The starting design is a 93-residue helical minibinder, modelled against a YafQ family toxin from a type II toxin-antitoxin system of Lacticaseibacillus.

Target: MSLLKLKYTHSAKKQLKKINLSSEDKDCLEKCLDSLCVGKELPKRYHDHSLSGNWINHREFHLRPNLLVIYSIDGEELILTVVAVGRHHNLLGI

Starting design: LMKLIEKIMDKYVEFLADEYVDMQELVERGELDPDKSGMSPGDIAMKRLAAAFKALKELAGGDEEFKKDLDKLADRLFDEFDKLVEKKKKERQ

The binder's first helix, the following loop and the start of its second helix surround target His47, His49 and His62. The second helix also meets target His88, while the third lies along target Pro65 and Asn66 and reaches Arg87.

Every structure here is a computational estimate, as is every gain, loss or unchanged result; nothing is measured. Swaps always name binder positions and are made on the parent, the best design so far.

## Design 1: position 82

What does D82E do, given that binder Asp82 rests against target Arg64, Pro65 and Asn66 and hydrogen-bonds to the Asn66 backbone?

Computed binding goes down sharply, and no reliable pose emerges. The charge is unchanged, so the extra length is the likely problem.

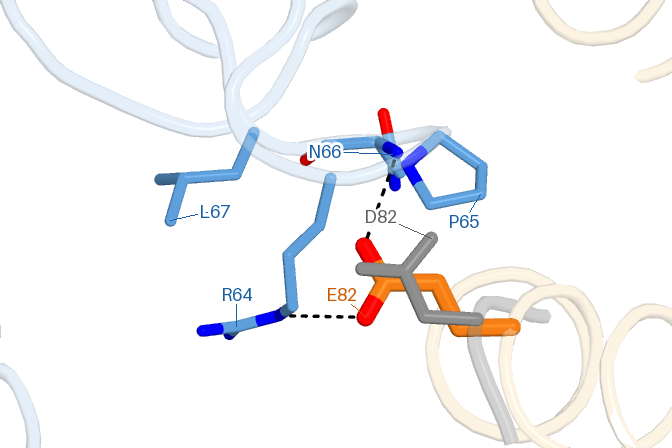
D82E beside target Arg64, Pro65 and Asn66, with the old side chain gray, the new one orange and target residues blue. Dashes in these pictures mark polar contacts in a single prediction; the text follows the consensus of the predictions, so the two can differ.

## Design 2: positions 24, 35 and 47

Binder Gln24 grazes target Arg45 and His47, binder Asp35 engages target His49, Ser50 and Arg59, and binder Lys47 leans on target His88. How does Q24M/D35T/K47A fare?

It is predicted to bind far worse and cannot be placed with confidence. This design alone cannot separate the three swaps.

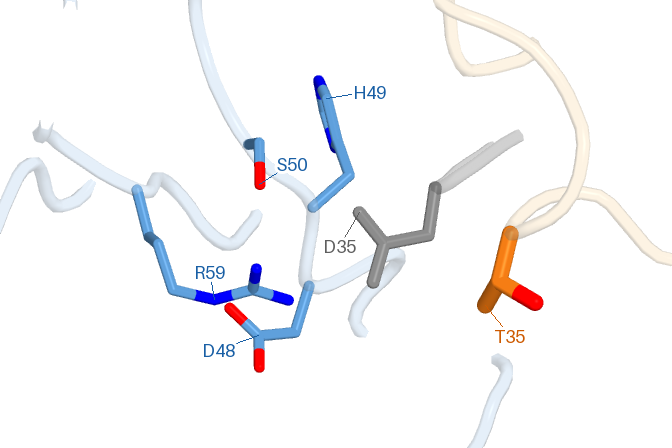
D35T near target His49, Ser50 and Arg59.

## Design 3: positions 35, 81 and 82

What about D35H/F81Q/D82Y, which changes both aspartates above along with binder Phe81, a contact of target Pro65?

The predicted effect is strongly negative, with no dependable pose. Losing hydrogen bonds at two separate sites may contribute.

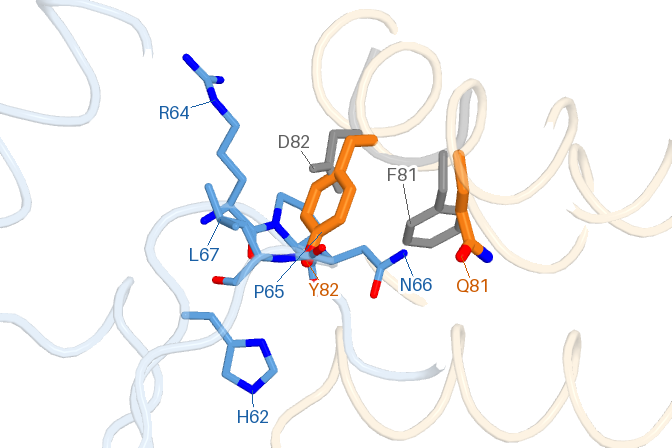
D82Y and F81Q, laid onto the parent's pose, near target Arg64, Pro65 and Asn66.

## Design 4: position 35

Binder Asp35 hydrogen-bonds to target Ser50, at both backbone and side chain, and forms a salt bridge with target Arg59. What does D35T do alone?

Computed binding falls steeply, leaving the placement uncertain. Neutral, branched threonine probably cannot reproduce the carboxylate's network, and this swap could suffice to explain design 2.

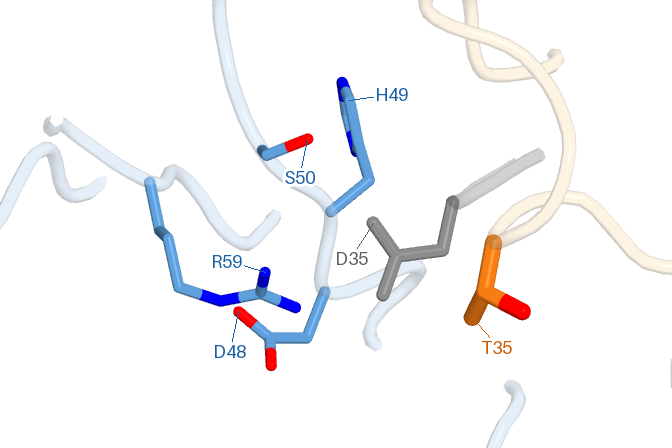
D35T with target Asp48, His49, Ser50 and Arg59.

## Design 5: position 47

How does K47H affect the spot where binder Lys47 touches target His88?

Computed binding is about level, so the parent stays. The new histidine rests on target Ile94 instead, apparently an even trade.

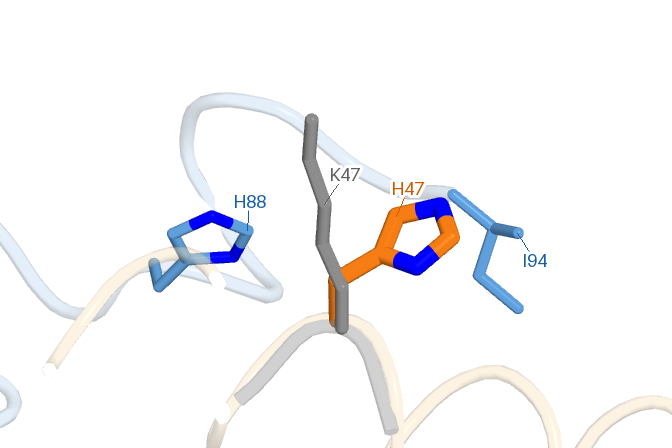
K47H near target His88 and Ile94.

## Design 6: positions 24, 46 and 50

Binder Met46 contacts target Asn66 and His88, while binder Gln24 and Ala50 only brush the target. What comes of Q24D/M46L/A50G?

This design is predicted to bind better and becomes the parent. Binder Asp24 now sits against target His47 and hydrogen-bonds to it, the leucine keeps methionine's partners, and the glycine just skims target Ile94. The added bond is a plausible reason, though no swap is tested alone.

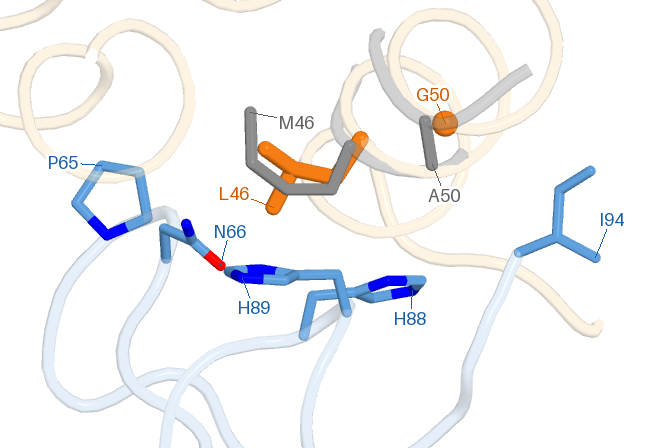
M46L and A50G near target Asn66, His88 and Ile94.

## Design 7: position 78

Binder Phe78 lies against target His89, and its backbone hydrogen-bonds to target Asn66. What follows from F78N?

Computed binding goes up, and the swap is carried forward. Asparagine keeps the backbone bond, adds another to target Asn66 and touches target Arg87. A small polar group seems to suit these polar neighbours, even though binder Asp43 loses a hydrogen bond to target His88.

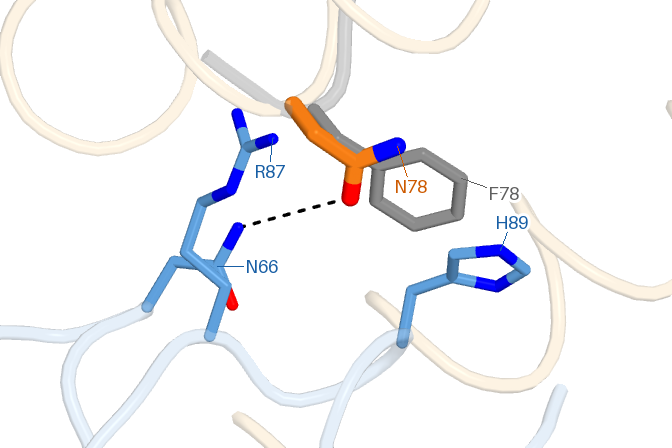
F78N among target Asn66, Arg87 and His89.

## Design 8: position 75

In the parent, binder Asp75 holds target Arg87 through a salt bridge and a backbone hydrogen bond. Does D75E matter?

The predicted effect is neutral, and the swap is not kept. Glutamate retains only the salt bridge, suggesting that the backbone bond adds little.

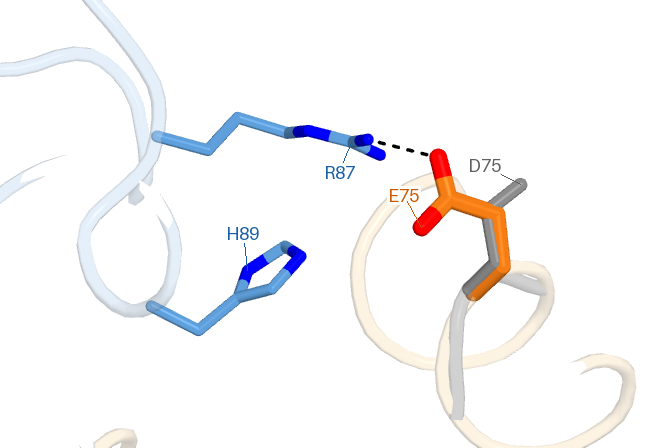
D75E near target Arg87 and His89.

## Design 9: positions 43, 46 and 81

Binder Asp43 hydrogen-bonds to target His49 and His62 but sits near the like charge of target Glu60. What happens with D43R/L46F/F81Y, which also alters residues touching target Pro65, Asn66 and His88?

Computed binding drops a long way. Arginine gains a salt bridge to target Glu60 but loses both histidine bonds, phenylalanine keeps only target His88, and tyrosine stays on target Pro65. Binder Ser40 also leaves target His47. Together, these losses may outweigh the better charge match.

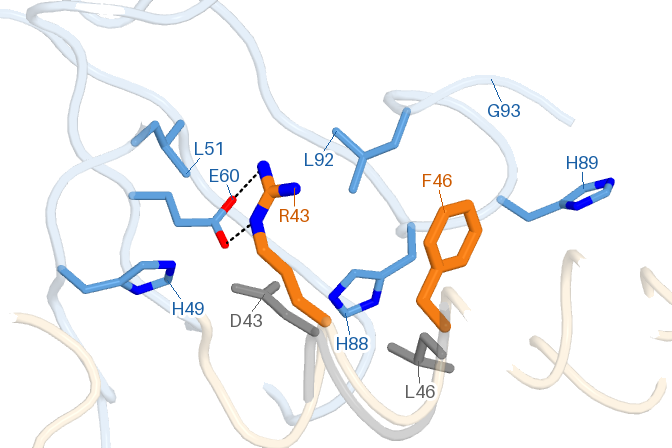
D43R and L46F near target His49, Glu60 and His88.

## Design 10: positions 30, 35 and 47

Binder Gly30 skims target Lys44, and binder Lys47 now rests on target Ile94. How does G30Q/D35H/K47L fare, changing these and the aspartate paired with target Arg59?

It is predicted to bind much worse, without a trustworthy pose. The result fits the earlier losses of binder Asp35, although the other swaps may contribute.

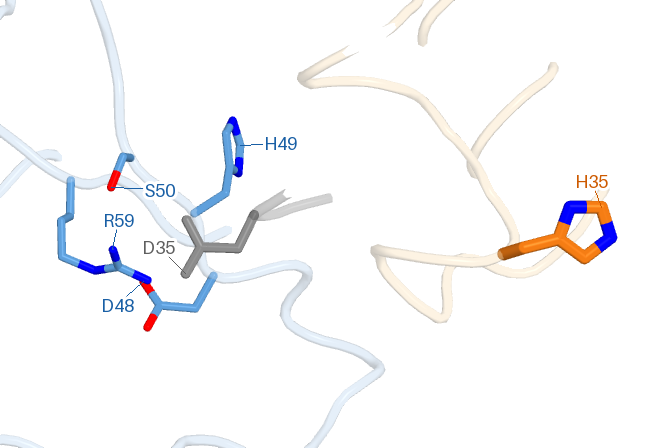
D35H, laid onto the parent's pose, near target His49, Ser50 and Arg59.

## Design 11: position 85

What does V85Y do where binder Val85 meets target Pro65?

The predicted effect is large and negative. Tyrosine still touches the proline, and binder Phe81 gains contact with target Asn66, but binder Asp24 and Ser40 lose their packing against target His47 and His62, respectively. The bulky ring may shift the binder away from those histidines.

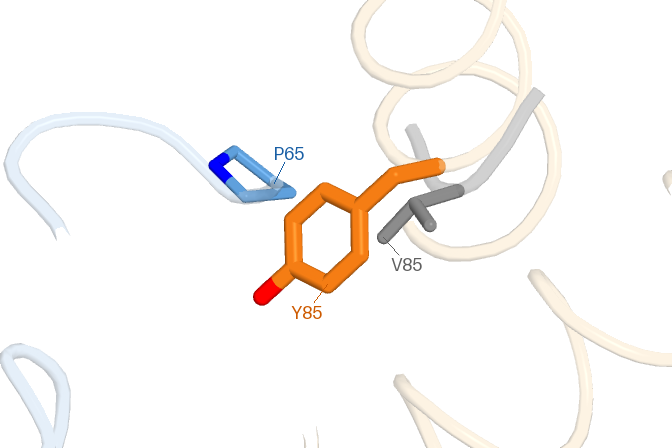
V85Y against target Pro65.

## Design 12: positions 20, 24 and 46

Binder Tyr20 spans target His47 and Pro65, binder Asp24 bonds to that histidine, and binder Leu46 touches target Asn66 and His88. What results from Y20A/D24F/L46M?

Computed binding plunges, and no convincing pose is found. Removing a bridging ring and a hydrogen bond around target His47 is one possible cause.

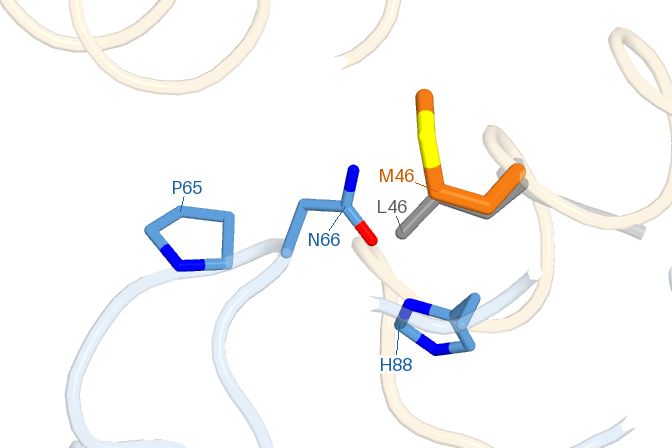
L46M near target Pro65, Asn66 and His88.

## Design 13: positions 35, 43 and 47

Binder Asp35 and Asp43 both contact target His49, and binder Lys47 touches target Ile94. Where does D35E/D43P/K47L lead?

The design is predicted to bind far worse, and its placement is unresolved. Proline cannot supply aspartate's hydrogen bonds and glutamate may overreach, but their effects cannot be separated.

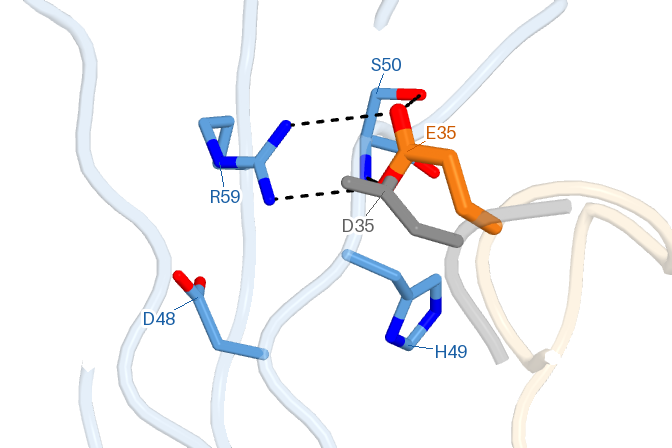
D35E beside target His49, Ser50 and Arg59.

## Design 14: positions 28, 46 and 82

Binder Glu28 hydrogen-bonds to the backbone of target Arg45, and binder Asp82 now has a salt bridge to target Arg64. What does E28A/L46M/D82E do?

Computed binding goes down heavily. Alanine loses target Arg45, while the other two residues keep their partners. Binder Asn78 loses its backbone bond to target Asn66, and binder Val85 leaves target Pro65. As in design 1, extra length at position 82 may be to blame, though here it is not isolated.

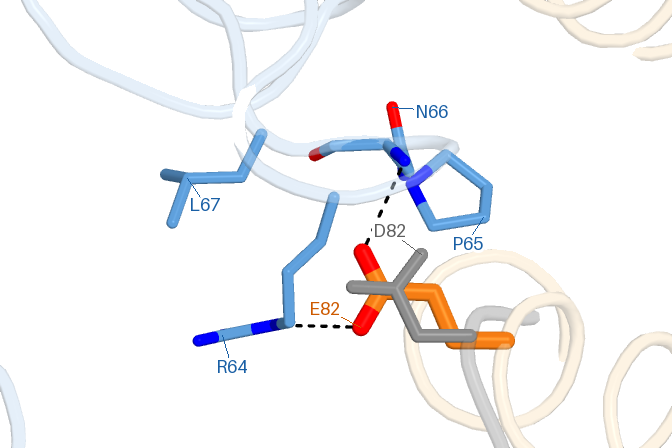
D82E with target Arg64, Pro65 and Asn66.

## Design 15: position 79

What is the effect of D79N on a binder residue that forms a salt bridge with target Arg87?

Computed binding hardly moves, and the parent stands. Asparagine hydrogen-bonds to the same arginine, while binder Asn78 loses its side-chain bond to target Asn66. The charge here appears dispensable.

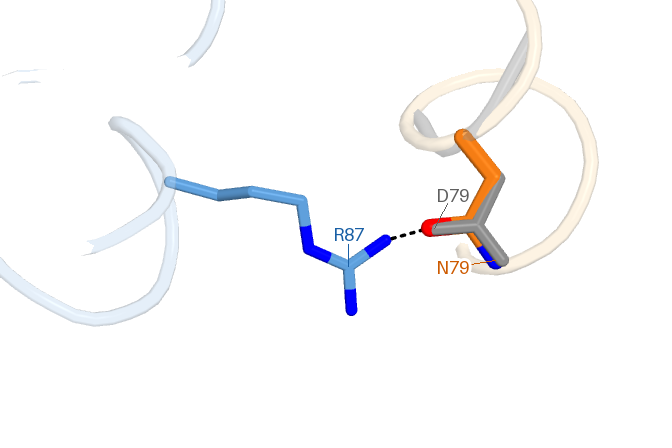
D79N beside target Arg87.

## Design 16: positions 41, 46 and 50

Binder Pro41 rests on target His47, binder Leu46 meets target Asn66 and His88, and binder Gly50 grazes target Ile94. How does P41T/L46M/G50S compare?

The predicted effect is strongly negative. Threonine hydrogen-bonds to target His47, serine bonds to the backbone of target Ile94, and methionine keeps leucine's partners. Binder Asp82 loses its salt bridge to target Arg64, but the contacts do not clearly explain so large a drop.

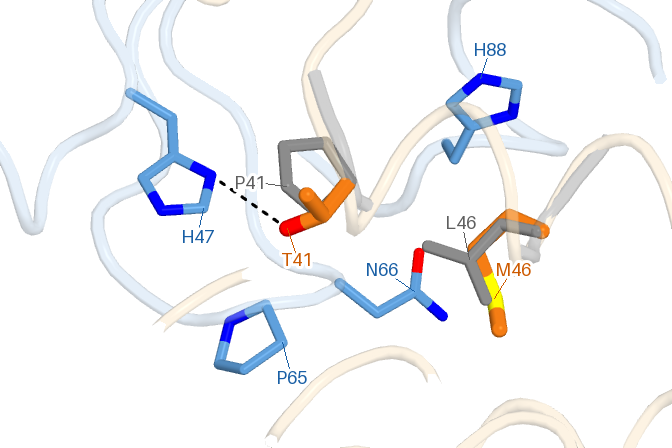
L46M and P41T near target His47, Asn66 and His88.

## Design 17: positions 47, 75 and 79

Binder Lys47 touches target Ile94, while binder Asp75 and Asp79 both pair with target Arg87. What does K47H/D75E/D79E bring?

Computed binding goes up, making this the parent. The histidine stays on target Ile94, binder Glu75 has no steady contact, and binder Glu79 lies against target Arg87. Both salt bridges vanish, as does binder Asn78's side-chain bond, so the contacts leave the gain unexplained. K47H and D75E are each neutral on earlier parents, and D79E is never tried alone.

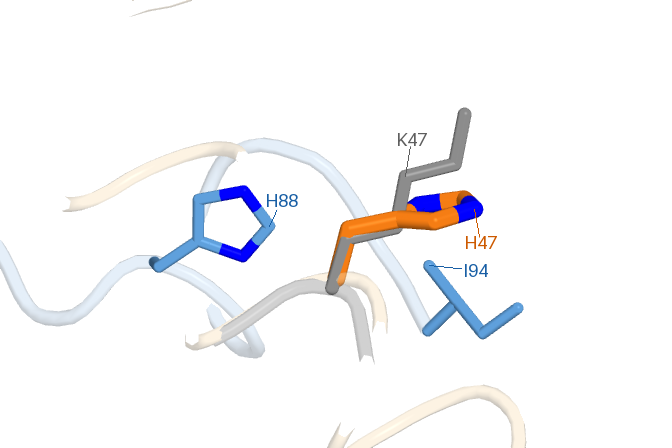
K47H beside target His88 and Ile94.

## Design 18: positions 41, 43 and 46

Binder Pro41, Asp43 and Leu46 together contact target His47, His49, His62, Asn66 and His88. What happens with P41R/D43E/L46M?

It is predicted to bind much worse, and no reliable pose remains. Longer side chains may fit poorly among these histidines.

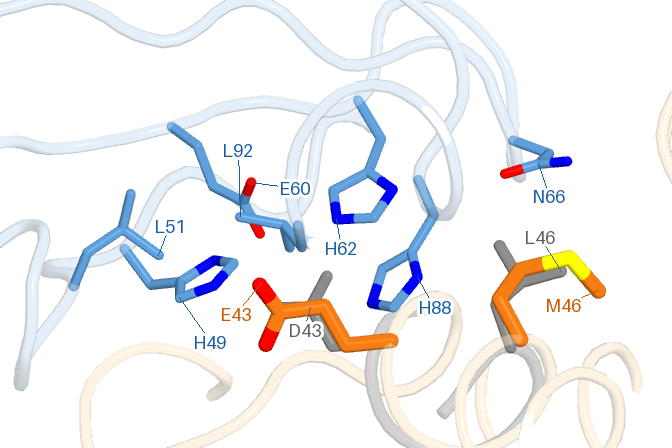
D43E and L46M near target His49, Glu60, His62 and His88.

## Design 19: position 34

What does P34S do where binder Pro34 nestles against target His47 and His49?

Computed binding goes down, so the swap is dropped. Serine only brushes the two histidines, and binder Asp24 loses its packing against target His47. Proline probably supplies both a nonpolar surface and a stiffer loop.

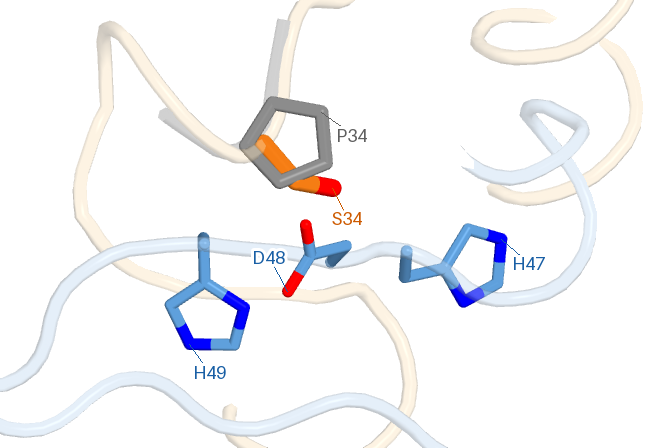
P34S near target His47, Asp48 and His49.

## What the predictions favor

The best overall is design 17, which carries Q24D/M46L/K47H/A50G/D75E/F78N/D79E. It is predicted to bind far better than the start, with a confidently modelled interface.

Final design: LMKLIEKIMDKYVEFLADEYVDMDELVERGELDPDKSGMSPGDIALHRLGAAFKALKELAGGDEEFKKDLDKLAERLNEEFDKLVEKKKKERQ

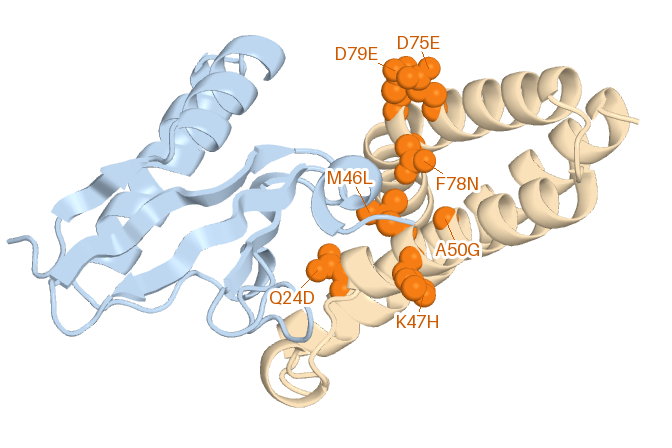
The final complex, with the target pale blue, the binder pale orange and side chains that differ from the start as orange spheres.

Around target His47, His49 and His62, the predictions favor short hydrogen-bonding side chains, binder Asp24, Asp35, Ser40 and Asp43, supported by the rings of binder Tyr20, Pro34 and Pro41. Along target Arg64, Pro65 and Asn66, they favor a short acid at binder position 82, a compact nonpolar residue at 85 and asparagine at 78. Single swaps support the choices at 34, 35, 78, 82 and 85; the others, including leucine at 46, rest on combined swaps or modelled contacts. Binder positions 47, 75 and 79 tolerate some variation.

The predictions argue against replacing binder Asp35 or Pro34, lengthening Asp82 or putting a large ring at 85. They also caution against trading the histidine bonds of binder Asp43 for a better charge match with target Glu60.